# Binding an exposed strand on a Pandoraea methylase

How can a small protein grip the edge of a β-sheet? Backbone groups there offer hydrogen bonds, but water offers them equally good partners, so a binder must also suit the surrounding side chains. On our target, a methylase from Pandoraea, those formed a patchwork of nonpolar and charged surfaces.

The target sequence: MSIRAGYDTWSTTYDNDENITRDLDSWVTEKQFANQAFQAVIDCGCGTGKNIPFFAARAESVLGMDFSAGMIGIARQKAVRPNVAFLEWDISQPWPVDSASHDLISCNLVLQHVERLDAVFAQVRRCLKPGGRFFISELHPIKKYQGSMARYVRNSEDLTVPAFDHQISHFLQAARQHQLRLVDMDEAWHDRDAGRPPRLVTFLFEKI

The starting minibinder, 79 residues long: MSRWIKSRERFGGVDVEVALNLDEKWIRVIIEDPEGKKKALMYINLDYFGKVLRSKLFSREVIEALRAIHIKLPPELLQ

In silico complex, binder last:
């Protein structure tokens, strides 16, 4: 097998598993907020903008944050409603967002790339309105132990994408330290996960 | 195909670059400190820009930079 052929094969397999996870993330997010409307939403770590159309349809304003210009370039193509802005930003740095300005902040499949949850949770707390909510959808820690991390390192040997192990208790501890009350926690399976551990964990927090 | 019309000015101790894409209806705003460190890079839909200026969605420093840009934009884009 040539190096090029091996790379293409590994990329195809990786993209298919990533699509299943992204599909499940969209499903849990849409289920969580299906009958709700918002004044202002942050899609924190918006990536290619897969959740932007959903939020834009039910909010007066949406801000998509991502540190990748390439991802934002793709996400802008999905923002058919005019109520969307994008910010290229490292979410671990202080956000150029006003205090108490948003009623929903959502982190979807992004916190695994953040070393210090504390930095993000502090900004979330500051930017949320009283009674505002923080939603997290994240790859379940059990899936990371089952070799998903090893595949990333092997497939991107020249381009390493940092990933950090965050346990469920680490999210709960960060929330408590920043006065974000746990409203709900859940686990989710894709149909292709039949008989296996859950693929995603979700958290819904509220600013008290 | 994606044509950006650019302008750059100093405002309030920061450098502000504005780029307009009239076909896609995006305004790109880059705010940098005097050392060239990027303080913010934003894309805002042109039809939404006026609402953003009247909002509290971004920090005061960012909104003030956007308002400075607003004065220099053709009025027809902001109505």

All the structures and binding outcomes here came from computation, and none was measured.

At the start, the binder's fourth strand paired with target Phe86 and Glu88, while its first helix and the following loop covered the neighbouring surface. Each design was made from the best so far, which we will call the parent sequence. Edited residues always belonged to the binder.

## 1. Tyrosine 43 to leucine, phenylalanine 58 to lysine

Editing tyrosine 43 to leucine and phenylalanine 58 to lysine made predicted affinity far lower. Tyr43, on the pairing strand, had rested against target Ile72 and Arg76 and shared a backbone hydrogen bond with Phe86. In the binder's loop, Phe58 had covered target Leu63. No reliable binding arrangement emerged. Losing a broad ring and putting charge against nonpolar surface could both have contributed.

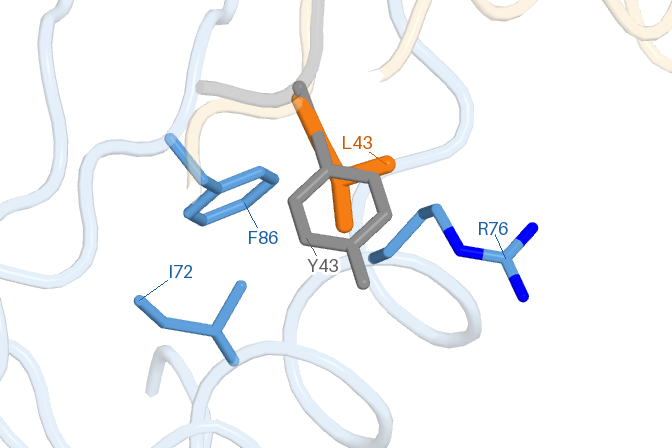
Tyrosine 43 to leucine, with the old side chain gray, the new one orange, and target Ile72, Arg76 and Phe86 blue. Only one of the repeated predictions is pictured each time, with dashes for its possible hydrogen bonds; a bond that most other predictions lack is treated as absent in the text.

## 2. Lysine 38 to arginine, valine 62 to alanine

With lysine 38 to arginine and valine 62 to alanine, predicted binding was much weaker. Arginine kept the salt bridge from loop position 38 to target Glu88. In the second helix, alanine grazed target Pro96, just as valine had. These contacts did not explain the loss.

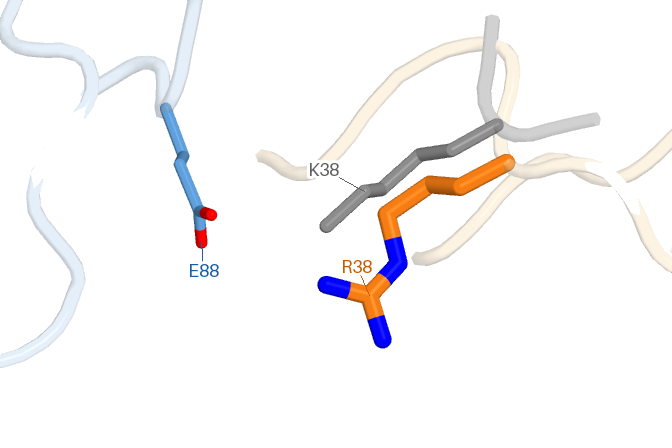
Lysine 38 to arginine, beside target Glu88.

## 3. Tyrosine 48 to leucine, serine 59 to valine

Next came tyrosine 48 to leucine and serine 59 to valine, and predicted affinity decreased sharply. From the first helix, Tyr48 had spanned target Ser61, Pro82, Asn83 and Val84; leucine only brushed Pro82. Binder Ser59 had nestled against target Pro96 with a backbone hydrogen bond, whereas valine found no lasting contact.

The binder shifted, bringing its His70 to target Asp98, Ser101 and His102, while its Lys38, Leu57 and Phe58 lost their partners. Perhaps position 48 needed a flat ring, or branched valine distorted the loop.

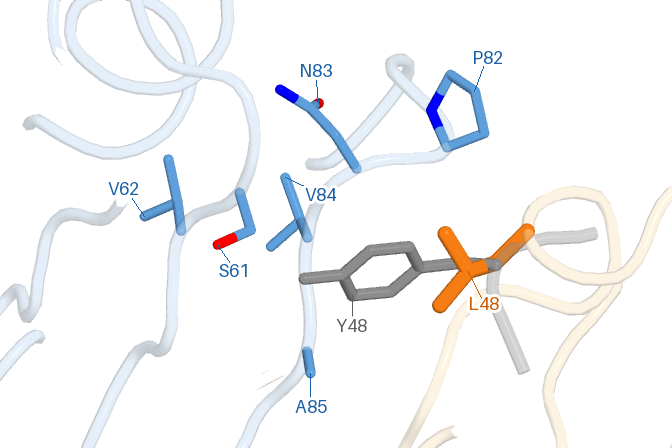
Tyrosine 48 to leucine, with target Ser61, Pro82, Asn83 and Val84.

## 4. Tyrosine 48 to phenylalanine, leucine 77 to alanine

Together, tyrosine 48 to phenylalanine and leucine 77 to alanine were expected to enhance affinity. Phe48 covered the same target residues as tyrosine, suggesting that the hydroxyl was dispensable. Position 77, near the binder's end, had no persistent contact before or after. Elsewhere, binder Leu57 reached target Ser61, and binder Lys38 lost its salt bridge. Neither edit could be credited alone, and both entered the new parent sequence.

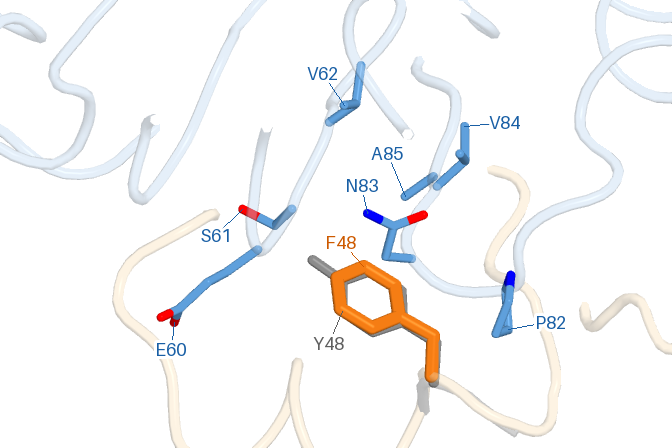
Tyrosine 48 to phenylalanine, with target Ser61, Pro82, Asn83 and Val84.

## 5. Tryptophan 26 to asparagine, serine 59 to tyrosine

For tryptophan 26 to asparagine with serine 59 to tyrosine, predicted affinity was far lower than the parent sequence's. Trp26, on the third strand, had lain against target Arg76, Ala79 and Phe86, a surface that small, polar asparagine probably could not cover. Tyrosine may also have crowded serine's place beside target Pro96. The modelled complex was too uncertain to say.

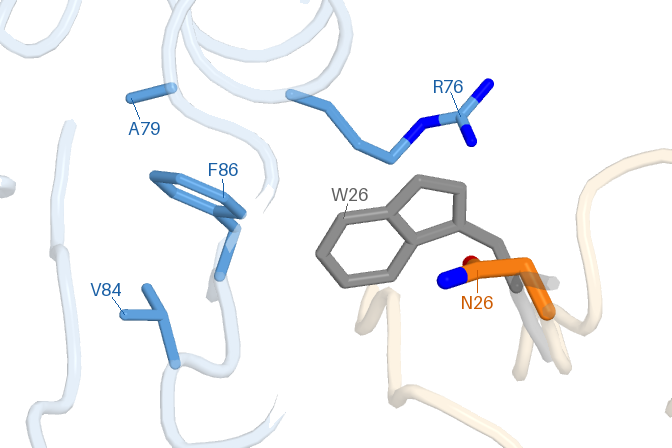
Tryptophan 26 to asparagine, near target Arg76, Ala79, Val84 and Phe86.

## 6. Alanine 40 to valine, leucine 57 to methionine

With alanine 40 to valine and leucine 57 to methionine, predicted affinity increased. On the pairing strand, Ala40 had only skimmed target Leu87, Trp89 and Pro96; valine settled against Trp89 and Pro96. In the loop, Met57 exchanged leucine's partners, target Ser61 and His102, for nonpolar Leu63 and Ala85. Binder Lys56 also gained contact with target Ser101 and a hydrogen bond to the Ser99 backbone.

Better burial of nonpolar surface was a plausible reason, though each edit's share remained unknown. This design became the parent sequence.

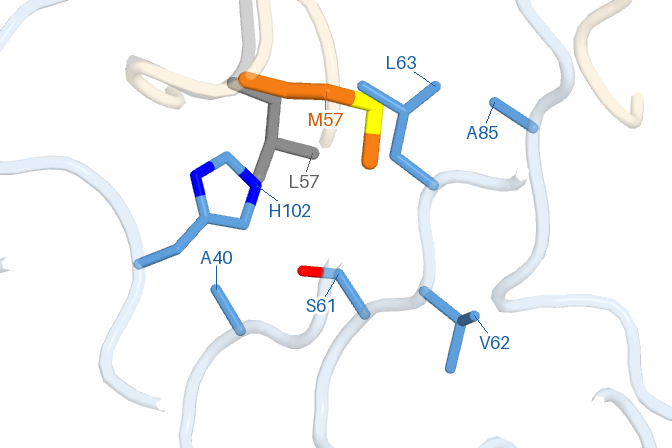
Leucine 57 to methionine, among target Ser61, Leu63, Ala85 and His102.

## 7. Lysine 39 to leucine, methionine 42 to isoleucine

Combining lysine 39 to leucine with methionine 42 to isoleucine was expected to reduce affinity greatly. Both original strand residues had made only glancing contacts, Lys39 with target Trp89 and Met42 with target Phe86 and Leu87. The edited binder could not be placed reliably, and those light contacts offered little explanation.

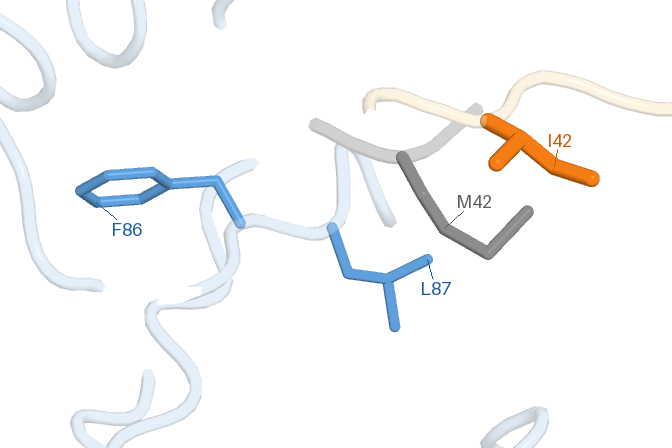
Methionine 42 to isoleucine, overlaid on the parent sequence's pose beside target Phe86 and Leu87.

## 8. Tryptophan 26 to phenylalanine, serine 59 to leucine

Tryptophan 26 to phenylalanine, paired with serine 59 to leucine, gave much weaker predicted binding. There was no dependable complex to inspect. The smaller ring may have covered target Arg76, Ala79 and Phe86 less fully, but replacing serine beside target Pro96 could equally have caused the loss.

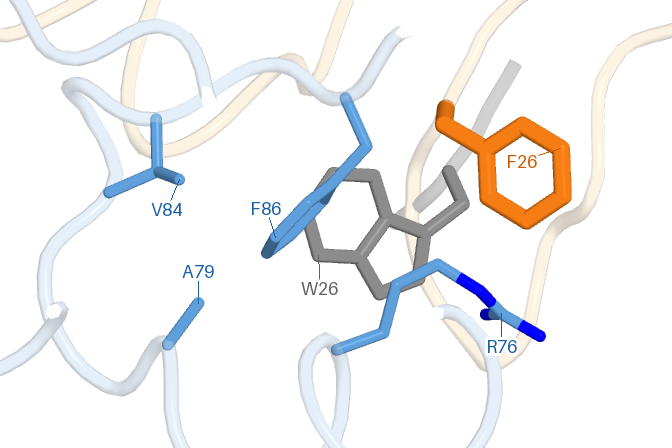
Tryptophan 26 to phenylalanine, overlaid on the parent sequence's pose near target Arg76, Ala79, Val84 and Phe86.

## 9. Leucine 41 to histidine, phenylalanine 48 to histidine

Editing leucine 41 to histidine and phenylalanine 48 to histidine left predicted affinity about the same. On the strand, His41 kept leucine's packing and backbone bond with target Glu88 and added another hydrogen bond to it. His48 still met target Ser61, Pro82 and Asn83, but lost Val84. A polar ring seemed acceptable there, although the edits might have offset each other. The parent sequence stayed.

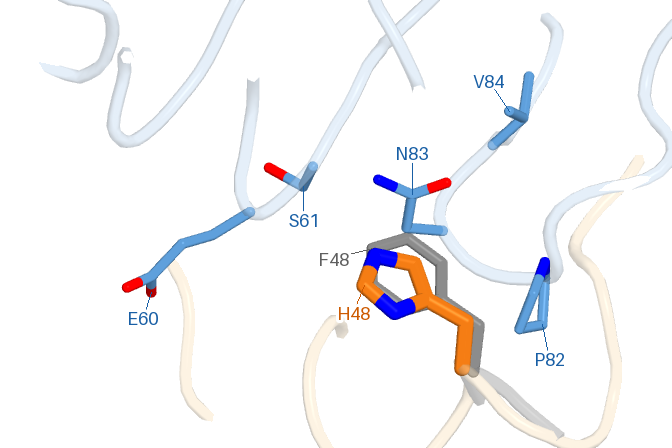
Phenylalanine 48 to histidine, with target Ser61, Pro82, Asn83 and Val84.

## 10. Leucine 41 to glutamate, isoleucine 44 to alanine

After leucine 41 to glutamate and isoleucine 44 to alanine, predicted binding was essentially unchanged. Glu41 brought a like charge close to target Glu88, yet preserved the packing and backbone bond. Further along the strand, Ile44 had brushed target Ala85, and alanine brushed both Val84 and Ala85. New contacts, from binder Trp4 to target Arg76 and binder Tyr43 to target Phe86, may have balanced any repulsion. Neither edit was kept.

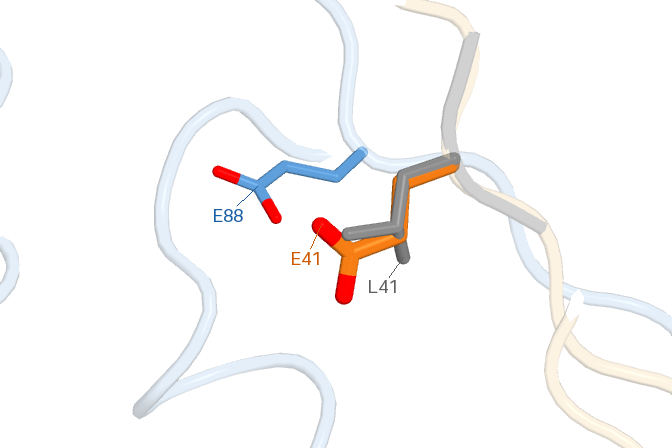
Leucine 41 to glutamate, beside target Glu88.

## 11. Lysine 39 to arginine, asparagine 45 to leucine

Lysine 39 to arginine and asparagine 45 to leucine were expected to have little effect on affinity. Arg39 remained peripheral, grazing target Glu88 as well as Trp89. On the same strand, Leu45 traded asparagine's packing against target Pro82 for faint contacts around it, while binder Phe48 reached target Ala85. The added hydrophobic side chain apparently found no snug fit, and the parent sequence stood.

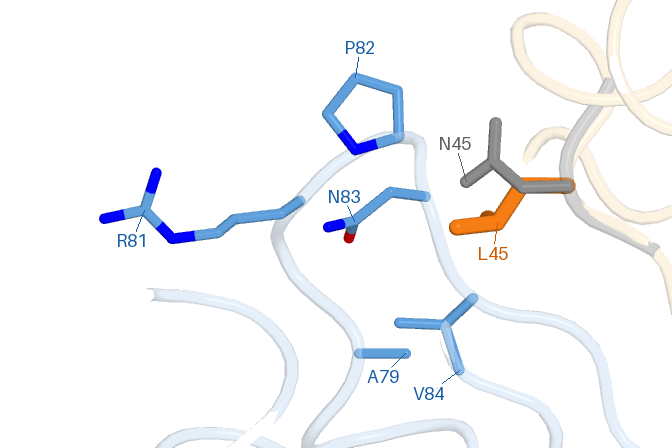
Asparagine 45 to leucine, near target Ala79, Arg81, Pro82, Asn83 and Val84.

## 12. Leucine 41 to valine, asparagine 45 to tyrosine

With leucine 41 to valine and asparagine 45 to tyrosine, predicted affinity held roughly level. Val41 retained the packing and backbone bond with target Glu88. Tyr45 kept contact with target Pro82, reached Arg81 and formed a backbone hydrogen bond with Val84. The extra contacts brought no evident advantage, and the edits were not carried forward.

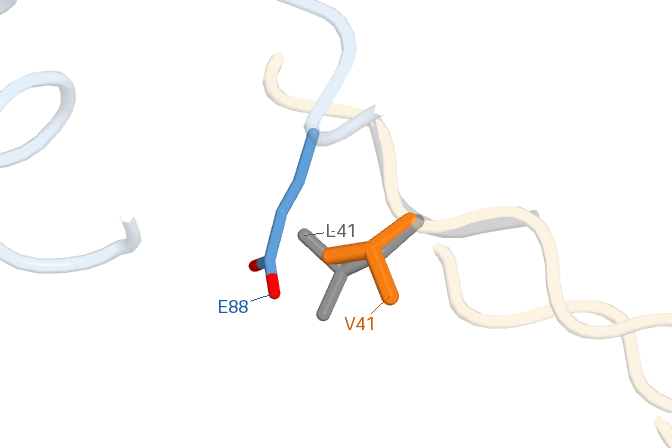
Leucine 41 to valine, beside target Glu88.

## 13. Valine 40 to threonine, serine 59 to phenylalanine

When valine 40 to threonine joined serine 59 to phenylalanine, predicted affinity decreased steeply. Thr40 kept target Trp89 but lost Pro96. Phe59 preserved the backbone bond to target Pro96 and spread over Trp95, Pro96, Val97, Asp98 and Arg126. Why might a wider footprint fall short? Threonine's hydroxyl may have suited the nonpolar patch poorly, or fitting the large ring may have strained the loop.

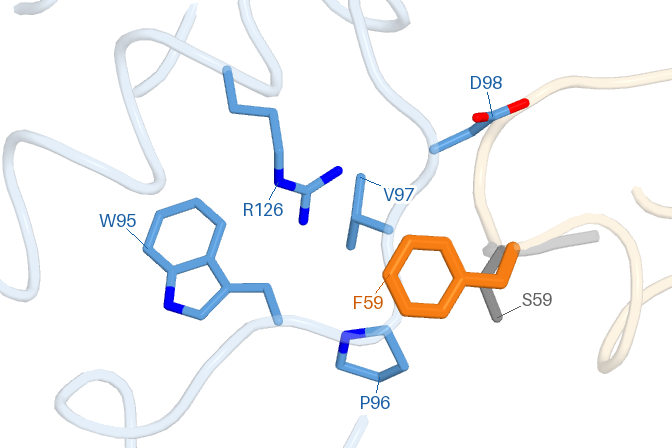
Serine 59 to phenylalanine, with target Trp95, Pro96, Val97, Asp98 and Arg126.

## 14. Phenylalanine 58 to tyrosine, arginine 60 to leucine

Phenylalanine 58 to tyrosine and arginine 60 to leucine made predicted binding far weaker. Tyr58 lost target Leu63 and found no stable replacement, while position 60, in the second helix, had no lasting contact in either form. The binder moved, gaining backbone bonds to target Val84 and Asp98, but its Val40 left target Trp89 and Pro96. The hydroxyl may have been costly to bury, though an indirect effect of Leu60 remained possible.

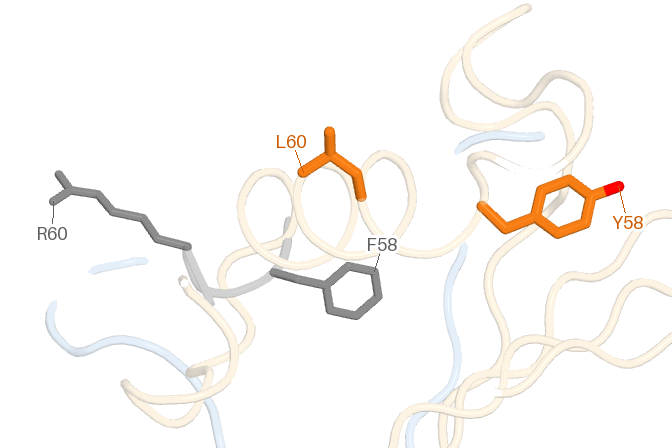
Phenylalanine 58 to tyrosine and arginine 60 to leucine, with the old binder overlaid on the new pose.

## 15. Lysine 39 to leucine, phenylalanine 58 to glutamine

For lysine 39 to leucine with phenylalanine 58 to glutamine, predicted affinity was much lower. No trustworthy complex emerged. Polar glutamine was probably a poor substitute for the ring against target Leu63. However, Leu39, replacing a lysine that only skimmed target Trp89, had also appeared in design 7 and could have contributed.

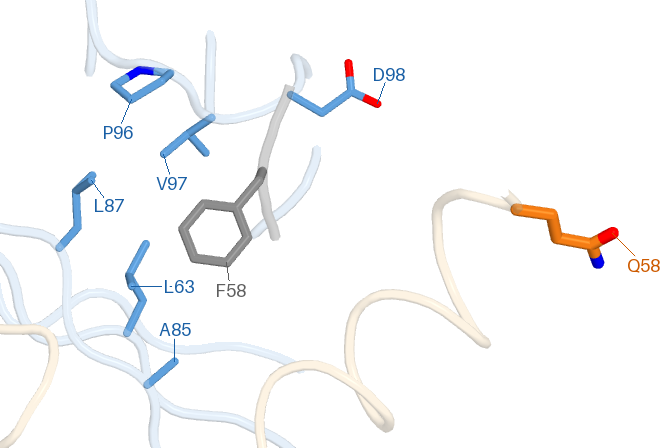
Phenylalanine 58 to glutamine, overlaid on the parent sequence's pose near target Leu63, Ala85, Leu87 and Pro96.

## The best design and what the predictions favored

Design 6 was the best overall, with higher predicted affinity than the start and a confidently modelled interface. It carried alanine 40 to valine, tyrosine 48 to phenylalanine, leucine 57 to methionine and leucine 77 to alanine.

Its sequence: MSRWIKSRERFGGVDVEVALNLDEKWIRVIIEDPEGKKKVLMYINLDFFGKVLRSKMFSREVIEALRAIHIKLPPEALQ

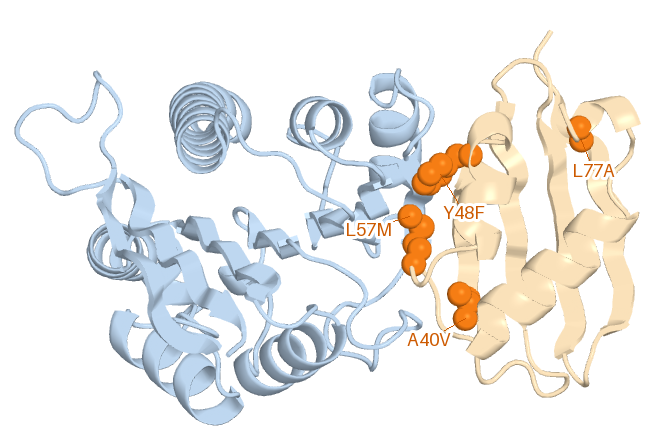
The whole final complex, with the target pale blue, the binder pale orange and side chains that differ from the start as orange spheres.

Because edits came in pairs, preferences at single positions remained inferences. The predictions favored a paired strand flanked by nonpolar packing. Binder positions 41 and 43 supplied backbone bonds to target Glu88 and Phe86. Position 41 accepted varied side chains, as did position 45. Large aromatics, binder Trp26 and Tyr43, lay against target Arg76, which also formed a salt bridge with binder Glu24.

Elsewhere on the binder, the predictions favored a flat ring at 48 against target Pro82, a compact hydrophobe at 40 against target Trp89 and Pro96, and nonpolar Met57 and Phe58 over target Leu63. Binder Lys56 and small Ser59 hydrogen-bonded to the backbone of the adjoining target loop.

The binder edits to avoid were those that repeatedly accompanied much weaker predicted binding: enlarging Ser59, adding polarity at 58, shrinking Trp26 and placing leucine at 39.